Student: One leucine on a helix of FMN-dependent NADPH-azoreductase sits among glutamates and touches all three helices of our minibinder. Here is the target: MNMLVINGTPRKHGRTRIAASYIAALYHTDLIDLSEFVLPVFNGEAEQSELLKVQELKQRVTKADAIVLLSPEYHSGMSGALKNALDFLSSEQFKYKPVALLAVAGGGKGGINALNNMRTVMRGVYANVIPKQLVLDPVHIDVENATVAENIKESIKELVEELSMFAKAGNPGV

And here is the starting binder: SPDSEAYIRGLGILMKLLNKQYQKAKTVSEKLPIVKAYYNLLKLKRIYYAAKGNKEKAESLARFEREYEDWIRSLEAQQ

Predicted complex (target, then binder):
Amino acid sequence: MNMLVINGTPRKHGRTRIAASYIAALYHTDLIDLSEFVLPVFNGEAEQSELLKVQELKQRVTKADAIVLLSPEYHSGMSGALKNALDFLSSEQFKYKPVALLAVAGGGKGGINALNNMRTVMRGVYANVIPKQLVLDPVHIDVENATVAENIKESIKELVEELSMFAKAGNPGV
Amino acid sequence: SPDSEAYIRGLGILMKLLNKQYQKAKTVSEKLPIVKAYYNLLKLKRIYYAAKGNKEKAESLARFEREYEDWIRSLEAQQ
Repeated sequence: MNMLVINGTPRKHGRTRIAASYIAALYHTDLIDLSEFVLPVFNGEAEQSELLKVQELKQRVTKADAIVLLSPEYHSGMSGALKNALDFLSSEQFKYKPVALLAVAGGGKGGINALNNMRTVMRGVYANVIPKQLVLDPVHIDVENATVAENIKESIKELVEELSMFAKAGNPGV
Repeated sequence: SPDSEAYIRGLGILMKLLNKQYQKAKTVSEKLPIVKAYYNLLKLKRIYYAAKGNKEKAESLARFEREYEDWIRSLEAQQ
């Protein structure tokens, strides 16, 4: 099974990148890191899809059997970087594809709005977002050691296990 | 004309081959020369459409060229 992790933060030194990198390394996934994989601003012109980096984005998402989307919560939504990347994509890449959502919040009851925003967008591209989701607060990220806290590791494992289950159910014979 | 059609079709074939090479590349070192070559083909394509009087297509390609110029500069900074 080919799993793709998308780090939705534009920030190279942020908590979202730490969480995305942890998951990608532990489960040996492909990783699109939007802090390093810089896209132009989506402008709606058909020719923009011919850009090599846009074609790469499309190919890597198409190839994935399951996707983990991570985003910080910015202004009650996903990051602009993530939304911009998603605007280059469509149901051609996402239709019936299992997706798990993680939001990285500031710890004050935030995160749920970003999760809902991402879920709405995933519905728009016909993705199959799994029921389980996570909010990661600052206490869940060990910035000094560039890893996640011990007490959130089981929740992340359960999320990835549920995602894998839906990927197998959606692709009989996988 | 047939010569004109063959020229633009040839550019399209070369750009398609560069895209295939790009999708196999993993490092900045591998990606940068491919991106530069693709950029040069975009310039030739723009010149072709400008010469044919297709201003709208030429202007669209000029916008793409600027995207590649920014991208090349970014990749060069990473080396």

Tutor: That is the target's L52, contacted by the binder's N19, Y22, Y38, Y68 and W71. Every structure and binding effect we discuss comes from computation, not experiment. Each trial mutates the parent, meaning the best binder so far.

Student: Binder R63 forms a salt bridge with target E45. Is a gain, a loss or no change predicted from R to E at position 63?

Tutor: A large loss, with no reliable pose. Reversing the charge probably turns attraction to E45 into repulsion.

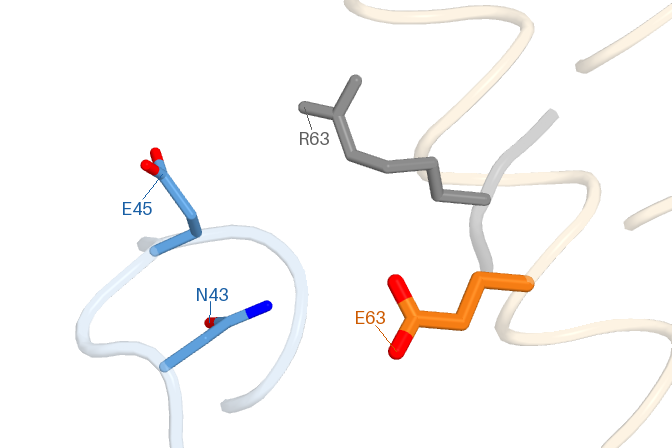
R to E at position 63 near target N43 and E45, with the old side chain gray, the new one orange and target residues blue. Each close-up shows one of several predicted models, with close polar atoms joined by dashes; some don't hold up in repeat predictions, and the text doesn't count them.

Student: Binder N19 touches target L52, and Q23 touches target E56 and Q59. If we make N to Q at position 19 and Q to K at position 23, do we lose predicted affinity?

Tutor: Yes, it falls, and the binder's placement becomes uncertain. Longer side chains may fit poorly here, but neither mutation can be singled out.

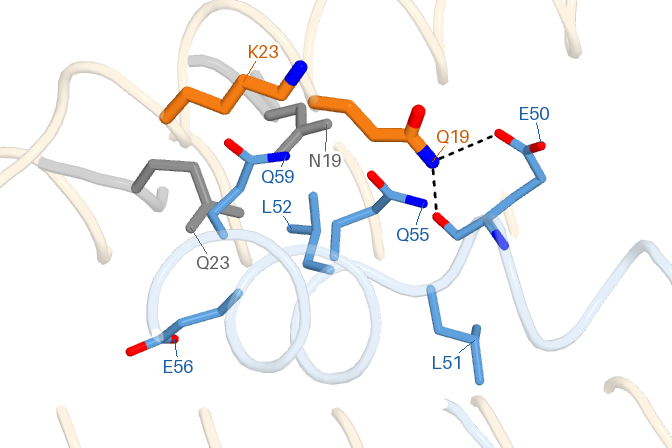
N to Q at position 19 and Q to K at position 23, with target L52, Q55, E56 and Q59.

Student: Binder M15 has no steady target contact. Is M to N at position 15 a predicted improvement or regression?

Tutor: A large regression, leaving no dependable pose. Contacts don't explain it; perhaps the methionine supports the binder's own fold.

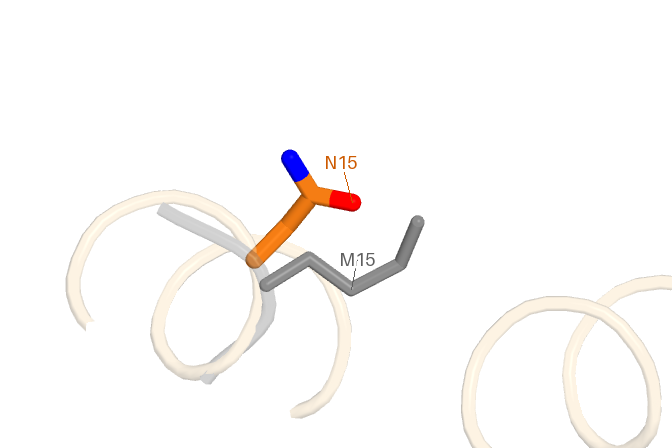
M to N at position 15, overlaid on the parent's pose, with no target residue near enough to draw.

Student: Binder Y38 lies against target L52. Gain, loss or no change from Y to Q at position 38?

Tutor: A large predicted loss, and the docking is unresolved. A polar amide may be a poor neighbor for that greasy leucine.

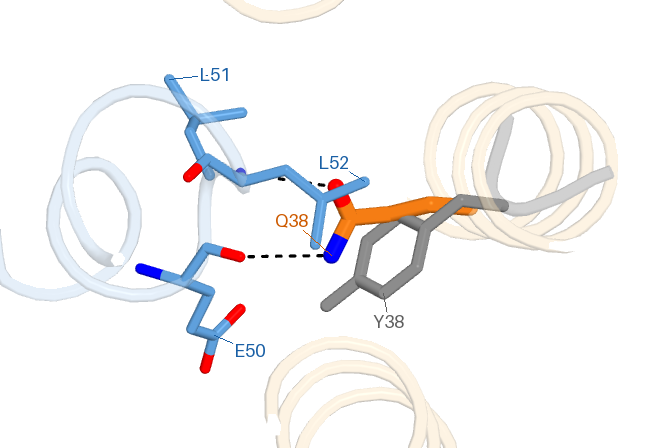
Y to Q at position 38, beside target E50, L51 and L52.

Student: Binder F64 rests on target E47, Q48 and L51. Does F to N at position 64 cost us predicted affinity?

Tutor: No, we gain it, and this becomes the parent. N64 still touches L51 and hydrogen-bonds to the backbone of E47, which a phenyl ring cannot do. Binder Y38 now reaches target E50 and its backbone, and binder K45 forms a salt bridge with E50, while binder K31 loses its bridge to target E56. The smaller, polar residue seems to let the interface settle differently.

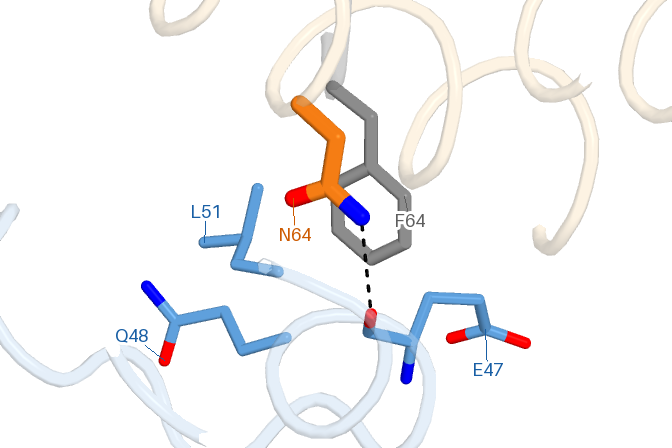
F to N at position 64, with target E47, Q48 and L51.

Student: Alongside N64, binder E67 touches target P40. Is N to K at position 64 with E to V at position 67 an improvement or a regression?

Tutor: A large regression in predicted binding, without a trustworthy pose. Lysine may forfeit the backbone hydrogen bond, and valine is a poor helix former, but their effects aren't separated.

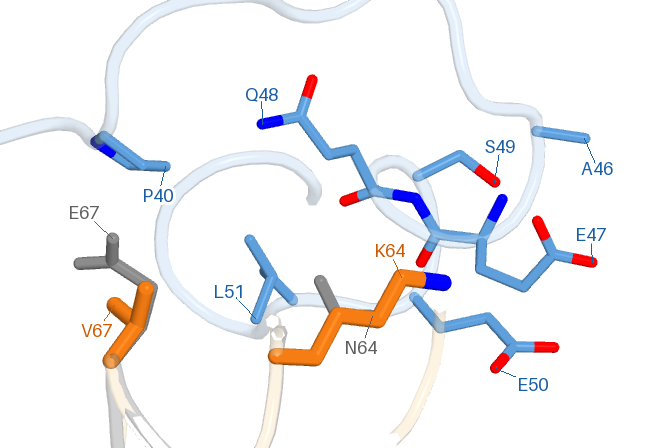
N to K at position 64 and E to V at position 67, overlaid on the parent's pose, with target P40, E47 and L51 among the residues drawn.

Student: Binder Q23 meets target E56 and Q59, and binder L61 meets target E47. Gain, loss or no change from Q to Y at position 23 plus L to M at position 61?

Tutor: A large predicted loss, with no clear binding arrangement. Both trials replacing Q23 do badly, which suggests glutamine suits that polar spot, though each includes a second mutation.

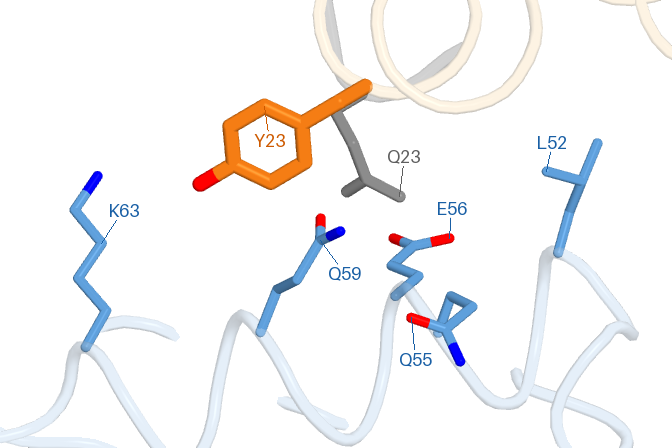
Q to Y at position 23, with target L52, Q55, E56, Q59 and K63.

Student: The parent still has E67 against target P40. If we make E to F at position 67, does predicted affinity drop?

Tutor: No, it rises greatly, and we carry F67 forward. The ring contacts target V38, L39, P40, L51 and K53. It probably covers a largely nonpolar patch that a charged glutamate could not use well.

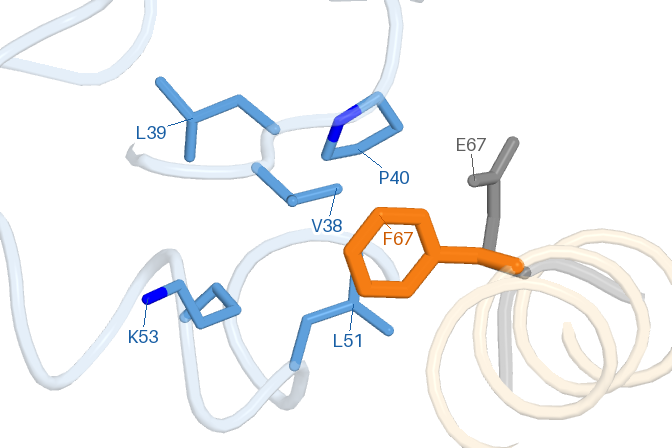
E to F at position 67, with target V38, L39, P40, L51 and K53.

Student: Binder Y38 touches target E50 and L52 and hydrogen-bonds to the E50 backbone; L61 touches target E47. Is Y to A at position 38 with L to Y at position 61 an improvement or a regression?

Tutor: A predicted improvement, so both join the parent. A38 keeps the L52 contact, while Y61 lies against E47 and E50 and hydrogen-bonds to E50. Binder K57 loses its packing against E47. One tyrosine seems to take over E50 from the other, though the credit belongs to the pair. Since alanine is accepted at 38, glutamine's trouble there may be polarity more than the missing ring.

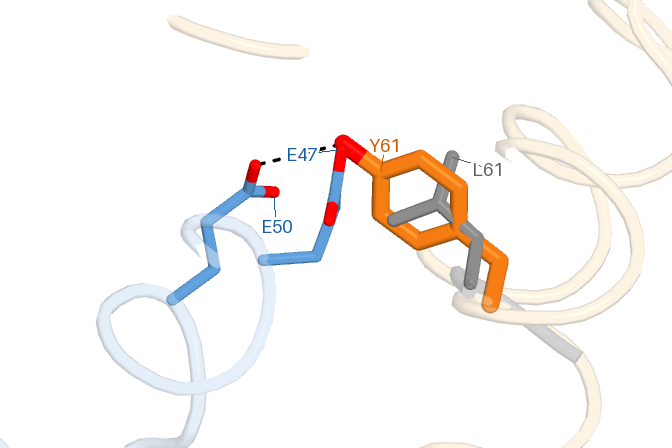
L to Y at position 61, with target E47 and E50.

Student: Binder K55 makes no lasting contact with the target. Gain, loss or no change from K to T at position 55?

Tutor: No real change is predicted, so the parent stays. Threonine makes no lasting contact either, which likely explains it.

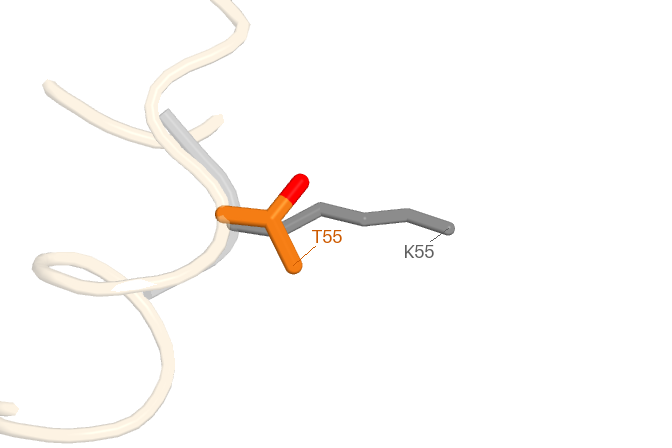
K to T at position 55, with no target residue close enough to show.

Student: Binder N19 now touches target L52 and Q55. If we make N to K at position 19, do we lose affinity?

Tutor: No, predicted affinity is kept, and so is the parent. K19 touches only Q55, so this position's contact with L52 appears dispensable.

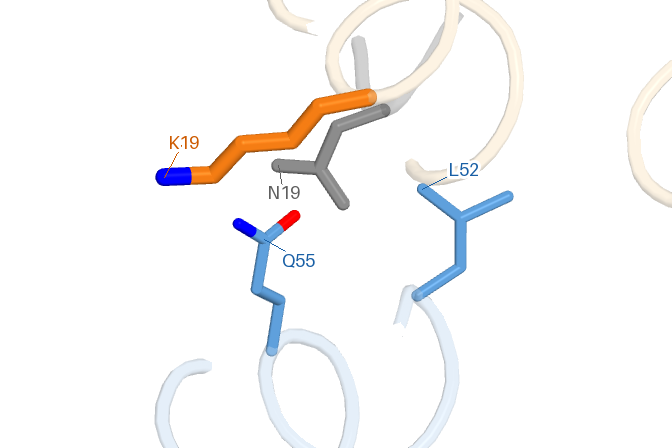
N to K at position 19, with target L52 and Q55.

Student: Binder L17 has no steady partner on the target. Is L to Q at position 17 an improvement or a regression?

Tutor: Neither; it is predicted to perform on par, and we leave it out. Q17 also finds no partner. Compare M15: lacking contacts doesn't tell you whether a residue can be replaced.

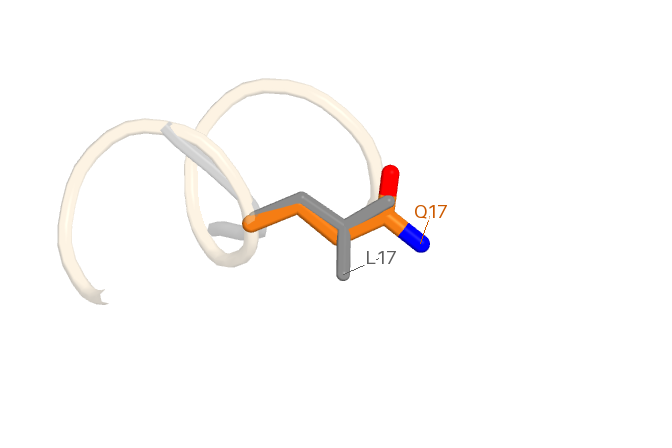
L to Q at position 17, with no target residue within drawing range.

Student: Back to N19, against target L52 and Q55. Gain, loss or no change from N to I at position 19?

Tutor: Essentially no predicted change, and the parent stands. I19 keeps both contacts, and binder K45 packs against target E50. Polar, charged and nonpolar residues all serve at 19, which points tentatively to Q23's replacement as the problem in the earlier pair.

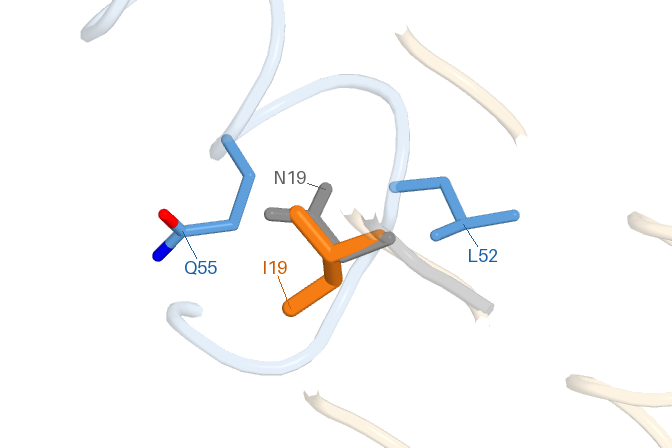
N to I at position 19, with target L52 and Q55.

Student: Binder Y61 hydrogen-bonds to target E50, and R63 pairs with target E45. Do Y to F at position 61 and R to S at position 63 cost us affinity?

Tutor: Yes, predicted affinity falls. F61 still touches E47 and E50 but has no hydroxyl to bond with, and S63 only grazes target N43. Binder K45 gains packing on E50, but binder S60 loses its hydrogen bond to E47. Three polar links to glutamates vanish together, a plausible cause that we can't apportion.

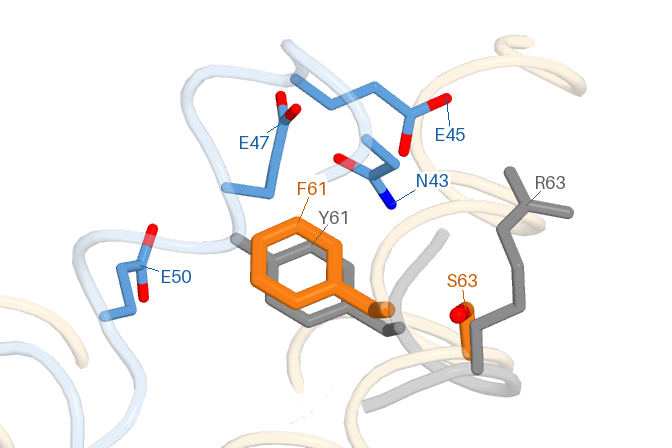
Y to F at position 61 and R to S at position 63, with target N43, E45, E47 and E50.

Student: Binder K57 just brushes target E47, and F67 covers the patch around target P40. Is K to R at position 57 with F to L at position 67 an improvement or a regression?

Tutor: A predicted regression. R57 gains a salt bridge with E47, but L67 reaches only P40, and binder W71 loses contact with target V38. The lost packing probably outweighs the new bridge, although neither mutation is tested alone.

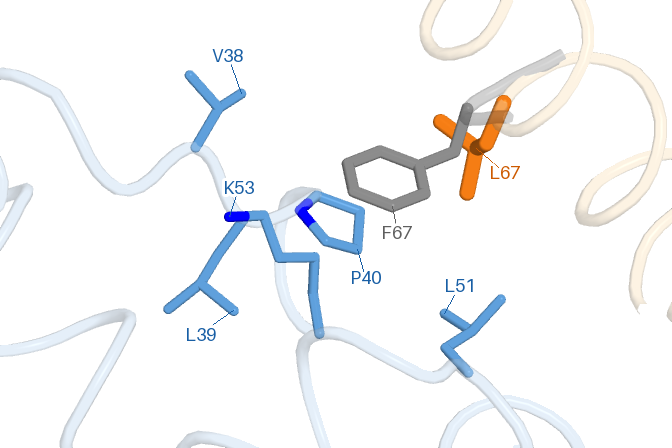
F to L at position 67, with target V38, L39, P40, L51 and K53.

Student: Binder Y22 touches target L52 and E56, hydrogen-bonding to E56, and A38 touches L52. Gain, loss or no change from Y to N at position 22 plus A to G at position 38?

Tutor: No appreciable change is predicted, so the parent remains. N22 keeps the L52 contact and the hydrogen bond, while G38 has no steady contact. Binder K31 regains its bridge to E56, and W71 slips off target V38. These shifts may offset one another.

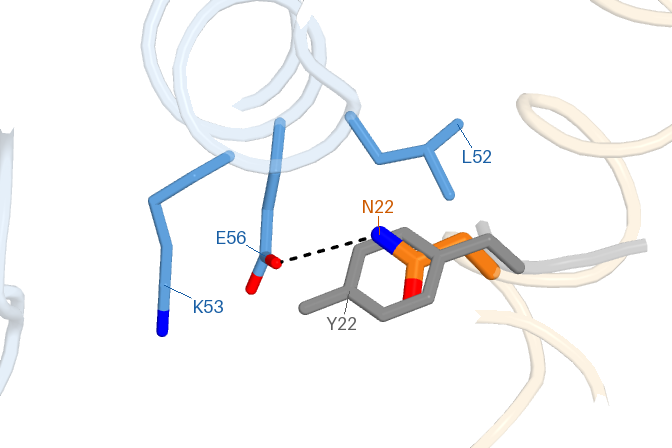
Y to N at position 22, with target L52, K53 and E56.

Student: Which design is best overall?

Tutor: The one carrying A38, Y61, N64 and F67, predicted to bind far better than the start, with a confidently modelled interface: SPDSEAYIRGLGILMKLLNKQYQKAKTVSEKLPIVKAAYNLLKLKRIYYAAKGNKEKAESYARNERFYEDWIRSLEAQQ

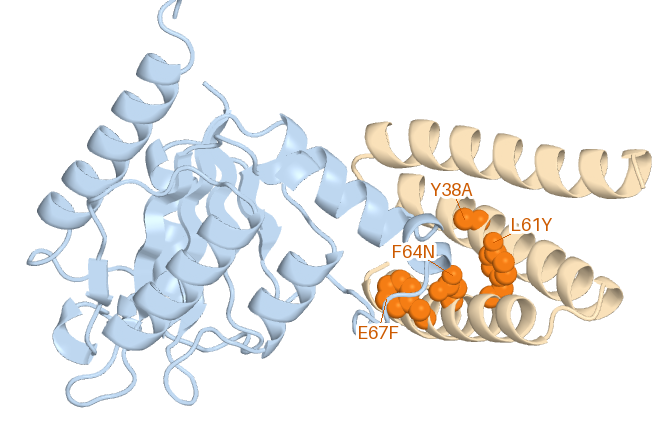
The whole final complex, with the target pale blue, the binder pale orange and side chains that differ from the start as orange spheres.

Student: So what does this target want from a binder?

Tutor: The predictions favor a nonpolar center with polar partners around it. Binder helix 3 carries most of the interface. Position 67 favors a broad aromatic ring over the target's V38, L39, P40 and L51, and position 64 a small amide that bonds to the E47 backbone. Binder Y68 and W71 lie against target L52 from start to finish, though neither is varied.

For the target's glutamates, the predictions favor hydrogen-bond donors and positive charges: binder Y61 and K45 at E50, S60 at E47, R63 at E45, and tyrosine or asparagine at 22 for E56. Position 38 can be small when Y61 is present, and 17, 19 and 55 tolerate the single substitutions tried.

They disfavor an acid at 63, glutamine at 38 and asparagine at 15. On the weaker evidence of paired mutations, they also argue against replacing Q23, putting lysine at 64, shrinking the ring at 67 to an aliphatic side chain, or removing the polar groups at 61 and 63 together.